Substitutions in an antibody Fv against ribosomal silencing factor RsfS

Target, RsfS from Gammaproteobacteria: MQTKALLKIIQDVLDERKGLNIVTLDVIKKSSFTDYMVVVTGTSDRHLHALCDYASEKSKENGIKPLGMEGGLGSGWVLLDLGDIIVHAMTAQARDFYQLEKLWSVGDVKEMQQNVG

Starting Fv: VH: QVQLQQSGPRLVRPSQTLSLTCAISGDSVSNPFVGWSWIRQSPSRGLEWLGRTILGGGWRNDYAVSVKSRITVNPDTSRNQFTLQLNSVTPEDTALYYCARATGGLLPGGPGYLYYWGQGTLVTVSS VL: QSALTQPASVSGSPGQSITISCTGTSSDTVLIKRLNWYQQHPDKAPKVLLYEATKRASGVSSRFSGSKSGNTASLTISGLQAEDQADYHCSSLAHIFTMVFGGGTKLTVL

Backbone model:
Amino acid sequence: MQTKALLKIIQDVLDERKGLNIVTLDVIKKSSFTDYMVVVTGTSDRHLHALCDYASEKSKENGIKPLGMEGGLGSGWVLLDLGDIIVHAMTAQARDFYQLEKLWSVGDVKEMQQNVG
Amino acid sequence: QVQLQQSGPRLVRPSQTLSLTCAISGDSVSNPFVGWSWIRQSPSRGLEWLGRTILGGGWRNDYAVSVKSRITVNPDTSRNQFTLQLNSVTPEDTALYYCARATGGLLPGGPGYLYYWGQGTLVTVSS
Amino acid sequence: QSALTQPASVSGSPGQSITISCTGTSSDTVLIKRLNWYQQHPDKAPKVLLYEATKRASGVSSRFSGSKSGNTASLTISGLQAEDQADYHCSSLAHIFTMVFGGGTKLTVL
């Protein structure tokens, strides 16, 4: 399965399951952690987990083993690690606070590490 | 410039709690873009990541499976420091303990890599 | 037990290039893409050399370079110098929230 083909499948399932404001960041030239990050907004912690569960199942169905899913209870942020794709499901509040799109739009991991010192 | 200064006892008896402190200057323990980690080193196990804390939002404490039933890492915002508590220690917990600031990766406060380290504290667990 | 395997020791002479390997378990390359390298002199804390397998940390000499292929990352030190004698550790993320270290490699400069 090509990563771009899986990316389309993931984007589609998140939209189908009522994920909001779906944004995909191409980070191939910026980080070796992953190729793409998909940011999606959900309406509740339950919805965030459901979005990541649906995406995880779609990845499995297409032969790509999910590496893990994490998120603190009440944190407003659930992460699904698919290796070459990372899904960030966030409440609108968490998404606005962390501004992940801005952090990656200005550079690589090193710029993020220097934001505070 | 970020600096990490460790303190705490160097001798702990078996079954007691090992407690260490890492004081931070040049940054805040509440920085939401970094993690505050503890690592130890022994001849038998080499470097061993123990856990981290994040203060200020999205993520929680994470601990290595090998110690997670006995470990607590706590931030202290009033003193700008973080602590390690390891309960029920045995001689196998004898090691050189380091604190470090984790940066990098795709997540604010994720483990990333460890650029700033404390000076190290050799803790001996014996009767 | 570490998910990252390093040789216990390597040696080289001044001026030579040496390579230290770090191999992940199985065919999963994610650990290698997220791999860091540390240098540690006796009685000192580790110092990060490389992150994300190939990127040099701030202040690190260009004599240190990294590469990756399949399930193996490599640290290469060119123009070997006496002060390069140290322990070298690879580390990576077991998953995005936890860190693991390799067993370490002692480099002896002859």

The site spanned target strands bearing Leu67, Glu70, Trp77, Leu79 and Asp81, the Lys30 to Phe33 loop, a loop carrying Gly83 and Asp84, and helical residues including Tyr98, Leu100 and Trp104. All structures and effects described here were predicted by a model, and none was verified by measurement.

HC and LC mark the binder's heavy and light chain residues, numbered sequentially along each chain. Each step was made from, and compared with, the reference: the best design up to that point, initially the starting Fv.

1. Tyrosine went in place of LC Arg34, which had formed a salt bridge with target Asp81, lain against target Phe33 and hydrogen-bonded to its backbone. The variant was predicted to lose much of its affinity. No reliable binding arrangement emerged, so new contacts could not be read. A neutral ring probably could not replace the arginine's charge pairing.

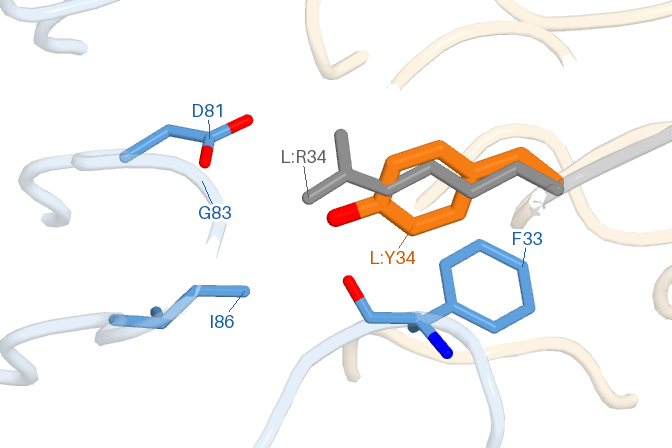
Tyrosine (orange) in place of LC Arg34 (gray), overlaid on the reference pose, with target Phe33, Asp81, Gly83 and Ile86 in blue. The close-ups each come from a single predicted structure, whose polar contacts are dashed; the discussion ignores those that don't recur across predictions.

2. This step put glycine in place of HC Leu106 and leucine in place of HC Pro108, both in CDR-H3. The old leucine had touched target Met37 and Trp104, and the proline target Trp77 and Leu100. The variant was modelled to bind about as tightly as the reference, which stood. In a shifted pose, the glycine made no lasting contact and the new leucine met target Leu100 and Leu103. HC Arg60 gained a hydrogen bond to the target Trp77 backbone, while LC Lys33 stopped packing against target Ser32. Gains and losses may have cancelled.

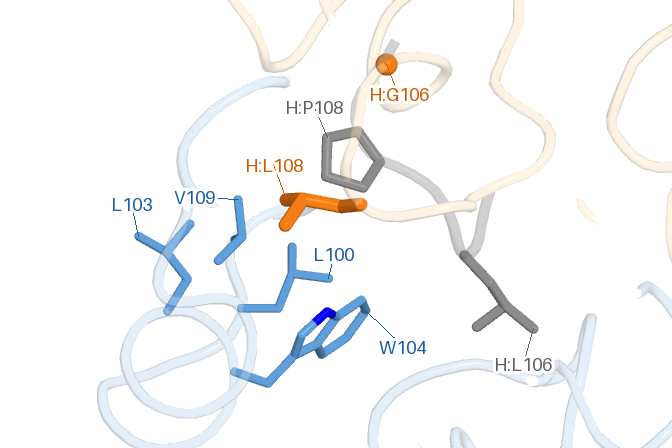
Glycine in place of HC Leu106 and leucine in place of HC Pro108, with target Leu100, Leu103 and Trp104.

3. Leucine was tried alone in place of HC Pro108, the neighbour of target Trp77 and Leu100. The predicted call was reduced binding. The binder shifted, and the leucine only grazed target Leu103 and Trp104. Proline may have held the loop in a useful shape, with the glycine of step 2 supplying enough flexibility to accommodate leucine.

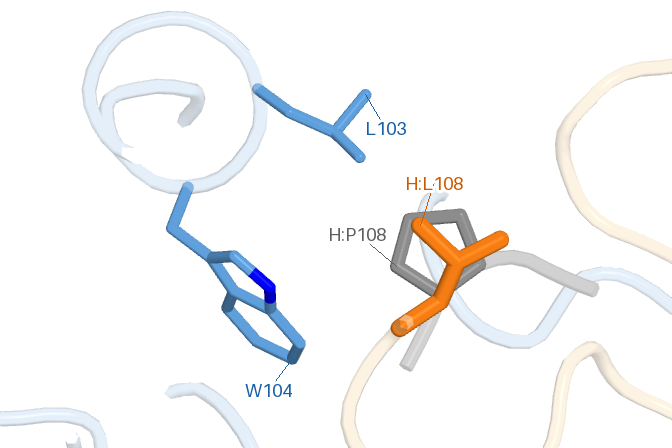
Leucine in place of HC Pro108, with target Leu103 and Trp104.

4. Leucine went in place of HC Gly56, which had only brushed target Tyr98, and phenylalanine in place of HC Pro111, which had no consistent contact. For predicted binding, the pair was beneficial, and both entered the reference. The leucine lay against target Trp77, and the phenylalanine lightly touched target Phe33 and Leu79. HC Leu107 also gained packing against target Phe33 and Ile86, and LC Ile96 against target Phe33. Fuller burial of this hydrophobic surface was a likely reason, though neither substitution could be credited alone.

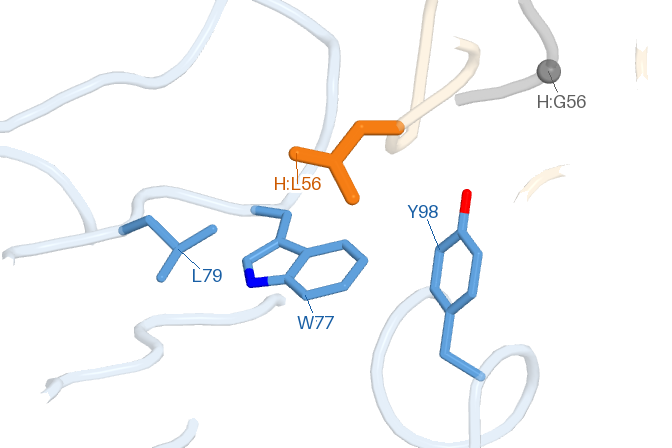
Leucine in place of HC Gly56, with target Trp77, Leu79 and Tyr98.

5. Tyrosine was placed in CDR-L1 in place of LC Lys33, which had made a salt bridge with target Asp84 and met target Ser32 through packing and a backbone hydrogen bond. The tyrosine variant lost affinity in the model. It bound in a different orientation, with the ring against target Leu67. That nonpolar contact apparently did not repay the loss of the charge pair.

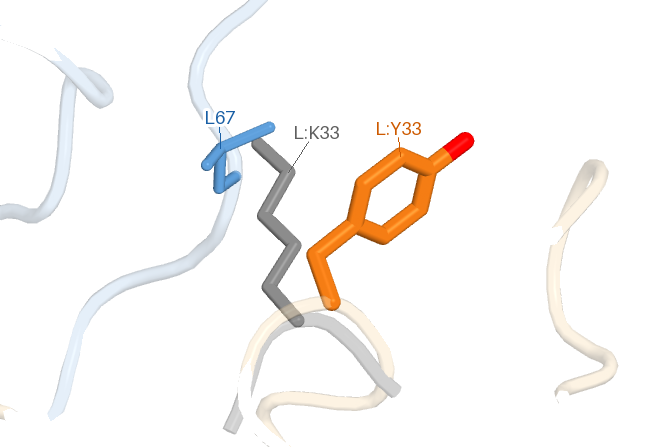
Tyrosine in place of LC Lys33, with target Leu67.

6. Asparagine went in place of LC Arg34. In the current reference, the arginine had paired with target Asp81, rested on target Phe33 and hydrogen-bonded to the backbones of target Phe33 and Gly83. The variant was predicted to bind far more loosely. It could not be placed on the target with confidence. Asparagine can donate hydrogen bonds, but it is short and, like tyrosine, lacks the positive charge that this spot seemed to need.

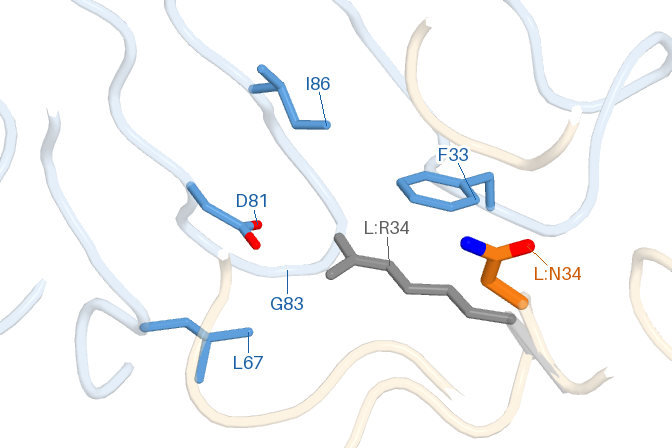
Asparagine in place of LC Arg34, overlaid on the reference pose, with target Phe33, Asp81 and Gly83.

7. Aspartate was examined in place of LC Glu52, a CDR-L2 residue that had packed against target Ser31 and hydrogen-bonded to it and to target Ser32. The prediction was reduced binding. Aspartate kept the bond to Ser31 and its own backbone bond to Ser32, but lost the packing and the bond to the target backbone. As the pose shifted, HC Phe33 gained target Leu100, while HC Gly57, HC Leu107 and LC Phe97 lost contacts with target Tyr98, Met37 and Leu79, respectively. With charge unchanged, shorter reach was the likely cause.

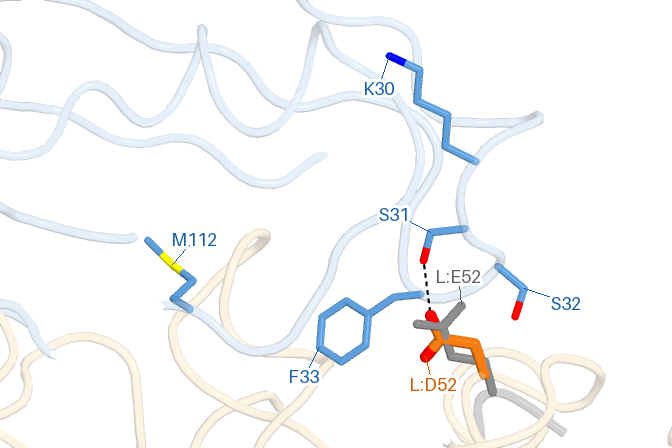
Aspartate in place of LC Glu52, with target Lys30, Ser31, Ser32 and Phe33.

8. This step put asparagine in place of HC Leu106 and methionine in place of HC Tyr115. The leucine had touched target Ser31 and made a backbone hydrogen bond to target Trp104, while the tyrosine had no stable contact. For computed binding, the pair was neutral, and neither was kept. Asparagine merely skimmed target Lys30 and Trp104, and methionine found no regular partner. Neither original side chain appeared essential.

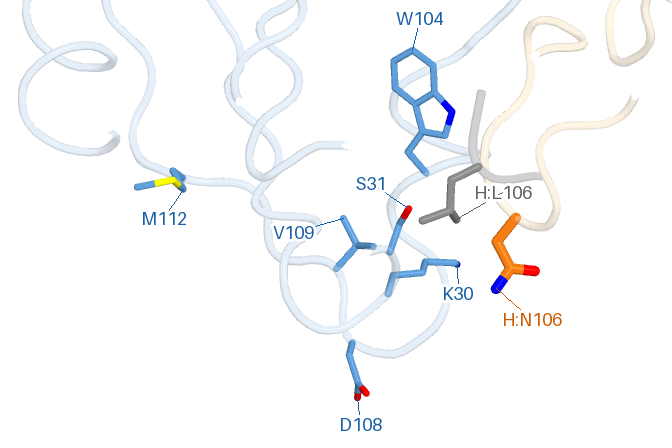
Asparagine in place of HC Leu106, with target Lys30, Ser31 and Trp104.

9. Serine went in place of LC His95, which had rested against target Leu67 from CDR-L3. The serine variant gained predicted affinity and became the reference. Serine touched the same leucine, so the contacts did not explain the gain. A smaller side chain may simply have fitted more easily.

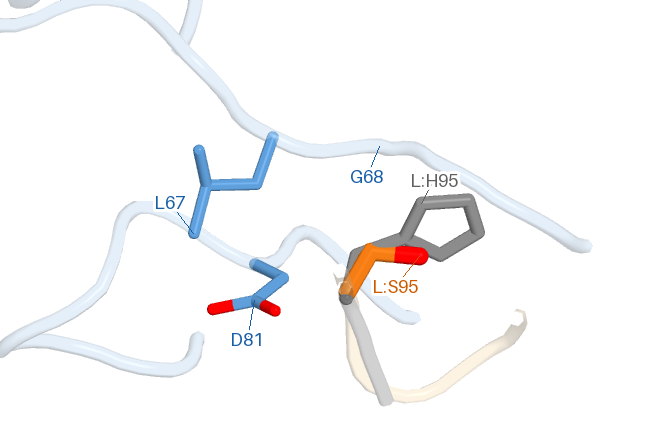
Serine in place of LC His95, with target Leu67, Gly68 and Asp81.

10. Glutamate went in place of HC Gly57, a CDR-H2 residue in faint contact with target Gly74, Ser75 and Tyr98. The variant was modelled to bind much more loosely. Glutamate lay against target Ser75 and made a backbone hydrogen bond to target Tyr98, but the binder shifted. HC Leu56 came off target Trp77, and HC Arg60 no longer packed against target Glu70. An unfavorable approach of HC Asp62 to that same glutamate also disappeared. The larger, charged side chain probably displaced a loop that glycine had allowed to sit close.

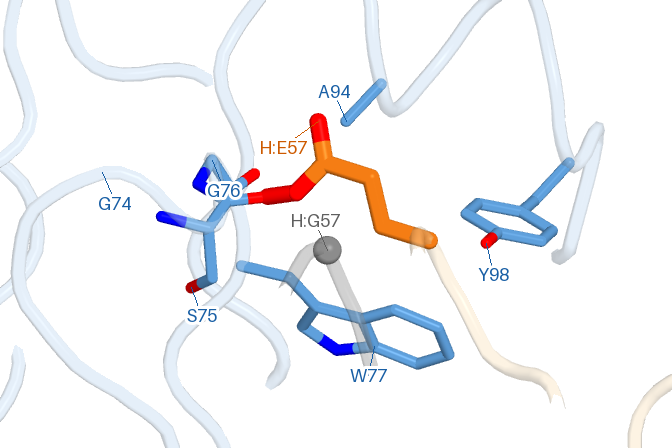
Glutamate in place of HC Gly57, with target Gly74, Ser75, Trp77 and Tyr98.

11. Leucine in place of HC Arg60 was combined with asparagine in place of LC Lys33. The arginine had hydrogen-bonded to target Ser75 and the backbones of target Glu70 and Trp77, and had lain against target Glu70 and Gly71. The lysine had engaged target Ser32 and Asp84. The predicted call was sharply reduced binding. In a different pose, leucine scarcely reached target Tyr98 and asparagine sat against target Leu67. Losing both polar networks was a plausible cause, but their shares could not be separated.

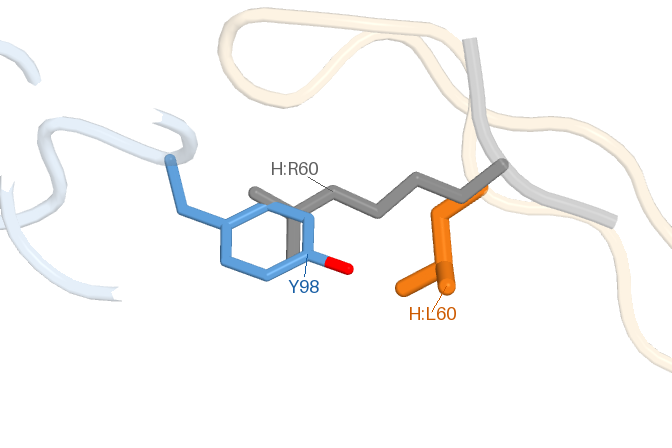
Leucine in place of HC Arg60, with target Tyr98.

12. Tryptophan went in place of LC Glu52, the hydrogen-bonding partner of target Ser31 and Ser32. For modelled binding, the substitution was detrimental. The pose moved, and the ring lay against target Ser31 and Phe33 without those hydrogen bonds. Taken with step 7, this suggested that the serines favored a well-placed acceptor over added bulk.

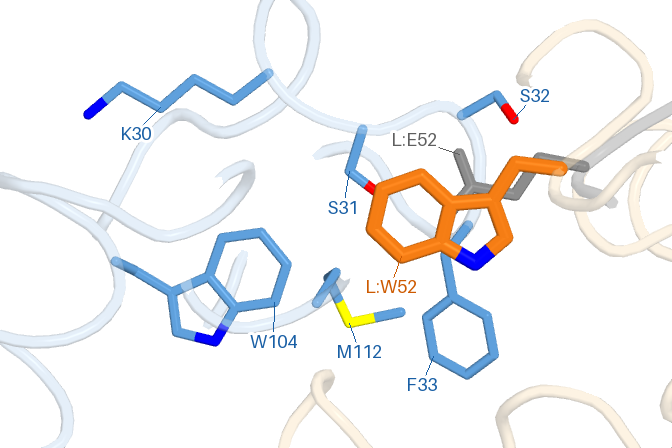
Tryptophan in place of LC Glu52, with target Ser31, Ser32 and Phe33.

13. Proline went in place of LC Ala94, which had made only glancing contact with target Leu67. The proline variant was predicted to gain affinity and became the reference. Proline's own contact was just as faint, but nearby LC Ile96 gained packing against target Ile86. Proline restricts the backbone and may have held CDR-L3 in a shape that seated the isoleucine better.

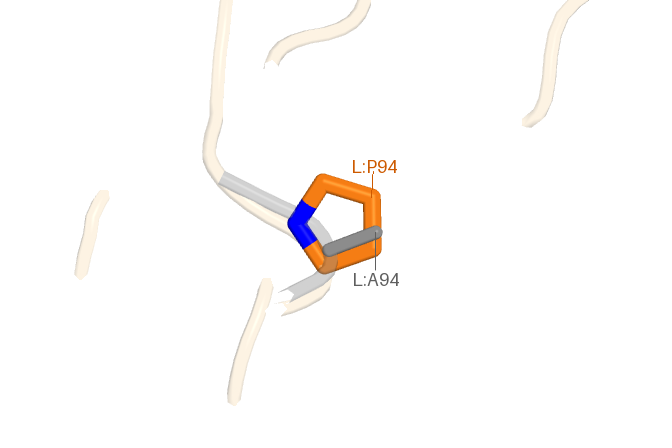
Proline in place of LC Ala94, with no target residue near enough to be drawn.

14. Methionine went in place of HC Arg60, which had hydrogen-bonded to the backbones of target Glu70 and Trp77. The variant was expected to bind much like the reference, and arginine was retained. Methionine lay against target Glu70, perhaps making up in packing for the lost bonds. This hinted that the loss in step 11 came from removing LC Lys33 or from leucine's branched shape, rather than from a strict need for arginine.

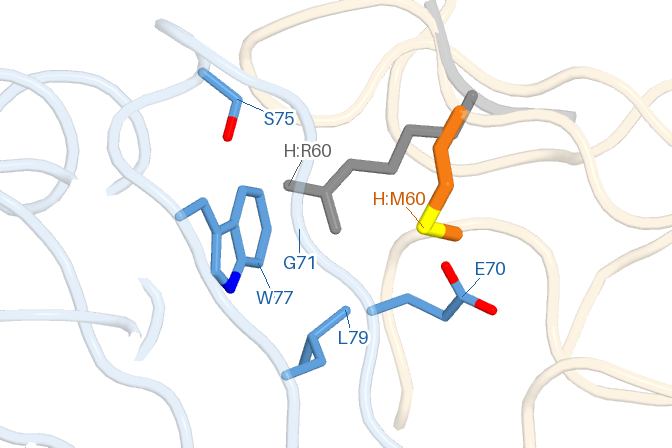
Methionine in place of HC Arg60, with target Glu70, Gly71, Ser75 and Trp77.

15. Lysine in place of LC Arg34 was examined with leucine in place of LC Glu52. The arginine had engaged target Phe33, Asp81 and Gly83, and the glutamate target Ser31 and Ser32. The prediction was greatly reduced binding. No dependable pose was found. Lysine kept the charge but lacked arginine's broad hydrogen-bonding group, and leucine had no polar side chain to offer the serines. Either or both could have been responsible.

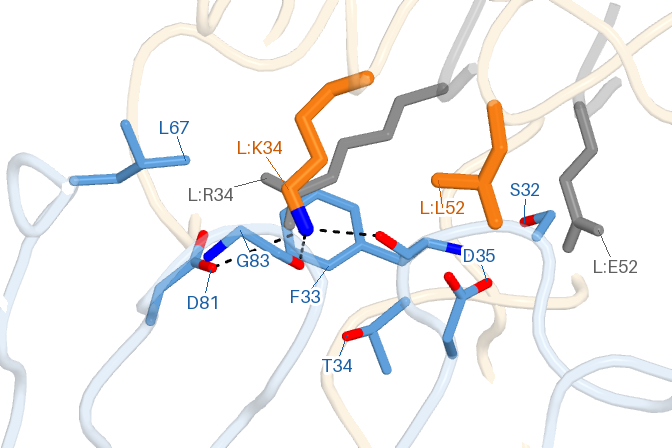
Lysine in place of LC Arg34 and leucine in place of LC Glu52, with target Ser32, Phe33, Asp81 and Gly83.

The best design overall was that of step 13, carrying HC Leu56, HC Phe111, LC Pro94 and LC Ser95. It was predicted to bind far better than the starting Fv, with a confidently modelled interface.

Final Fv: VH: QVQLQQSGPRLVRPSQTLSLTCAISGDSVSNPFVGWSWIRQSPSRGLEWLGRTILLGGWRNDYAVSVKSRITVNPDTSRNQFTLQLNSVTPEDTALYYCARATGGLLPGGFGYLYYWGQGTLVTVSS VL: QSALTQPASVSGSPGQSITISCTGTSSDTVLIKRLNWYQQHPDKAPKVLLYEATKRASGVSSRFSGSKSGNTASLTISGLQAEDQADYHCSSLPSIFTMVFGGGTKLTVL

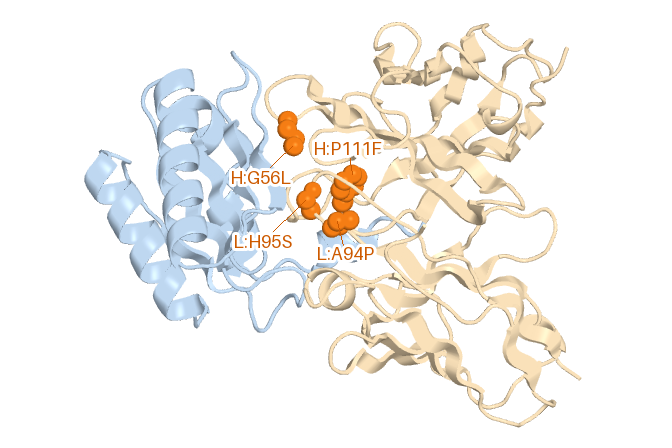
The whole final complex, with the target pale blue, the binder pale orange and side chains that differ from the start as orange spheres.

Against RsfS, the predictions favored a polar anchor in the light chain: arginine at LC 34 for target Asp81 and the nearby backbone, lysine at LC 33 for target Asp84, and the full reach of glutamate at LC 52 for target Ser31 and Ser32. Beside it, they favored hydrophobic cover of target Phe33, Trp77, Leu79 and Ile86, supplied by LC Ile96, LC Phe97, HC Leu107, HC Pro108 and the jointly introduced HC Leu56 and Phe111. The loops fared best with glycine at HC 57, proline at LC 94 and a small serine at LC 95, while HC 60, 106 and 115 tolerated some change in the combinations tried. The predictions argued against trading the anchor residues for aromatic or shorter ones, against glutamate at HC 57, and against leucine on its own at HC 108.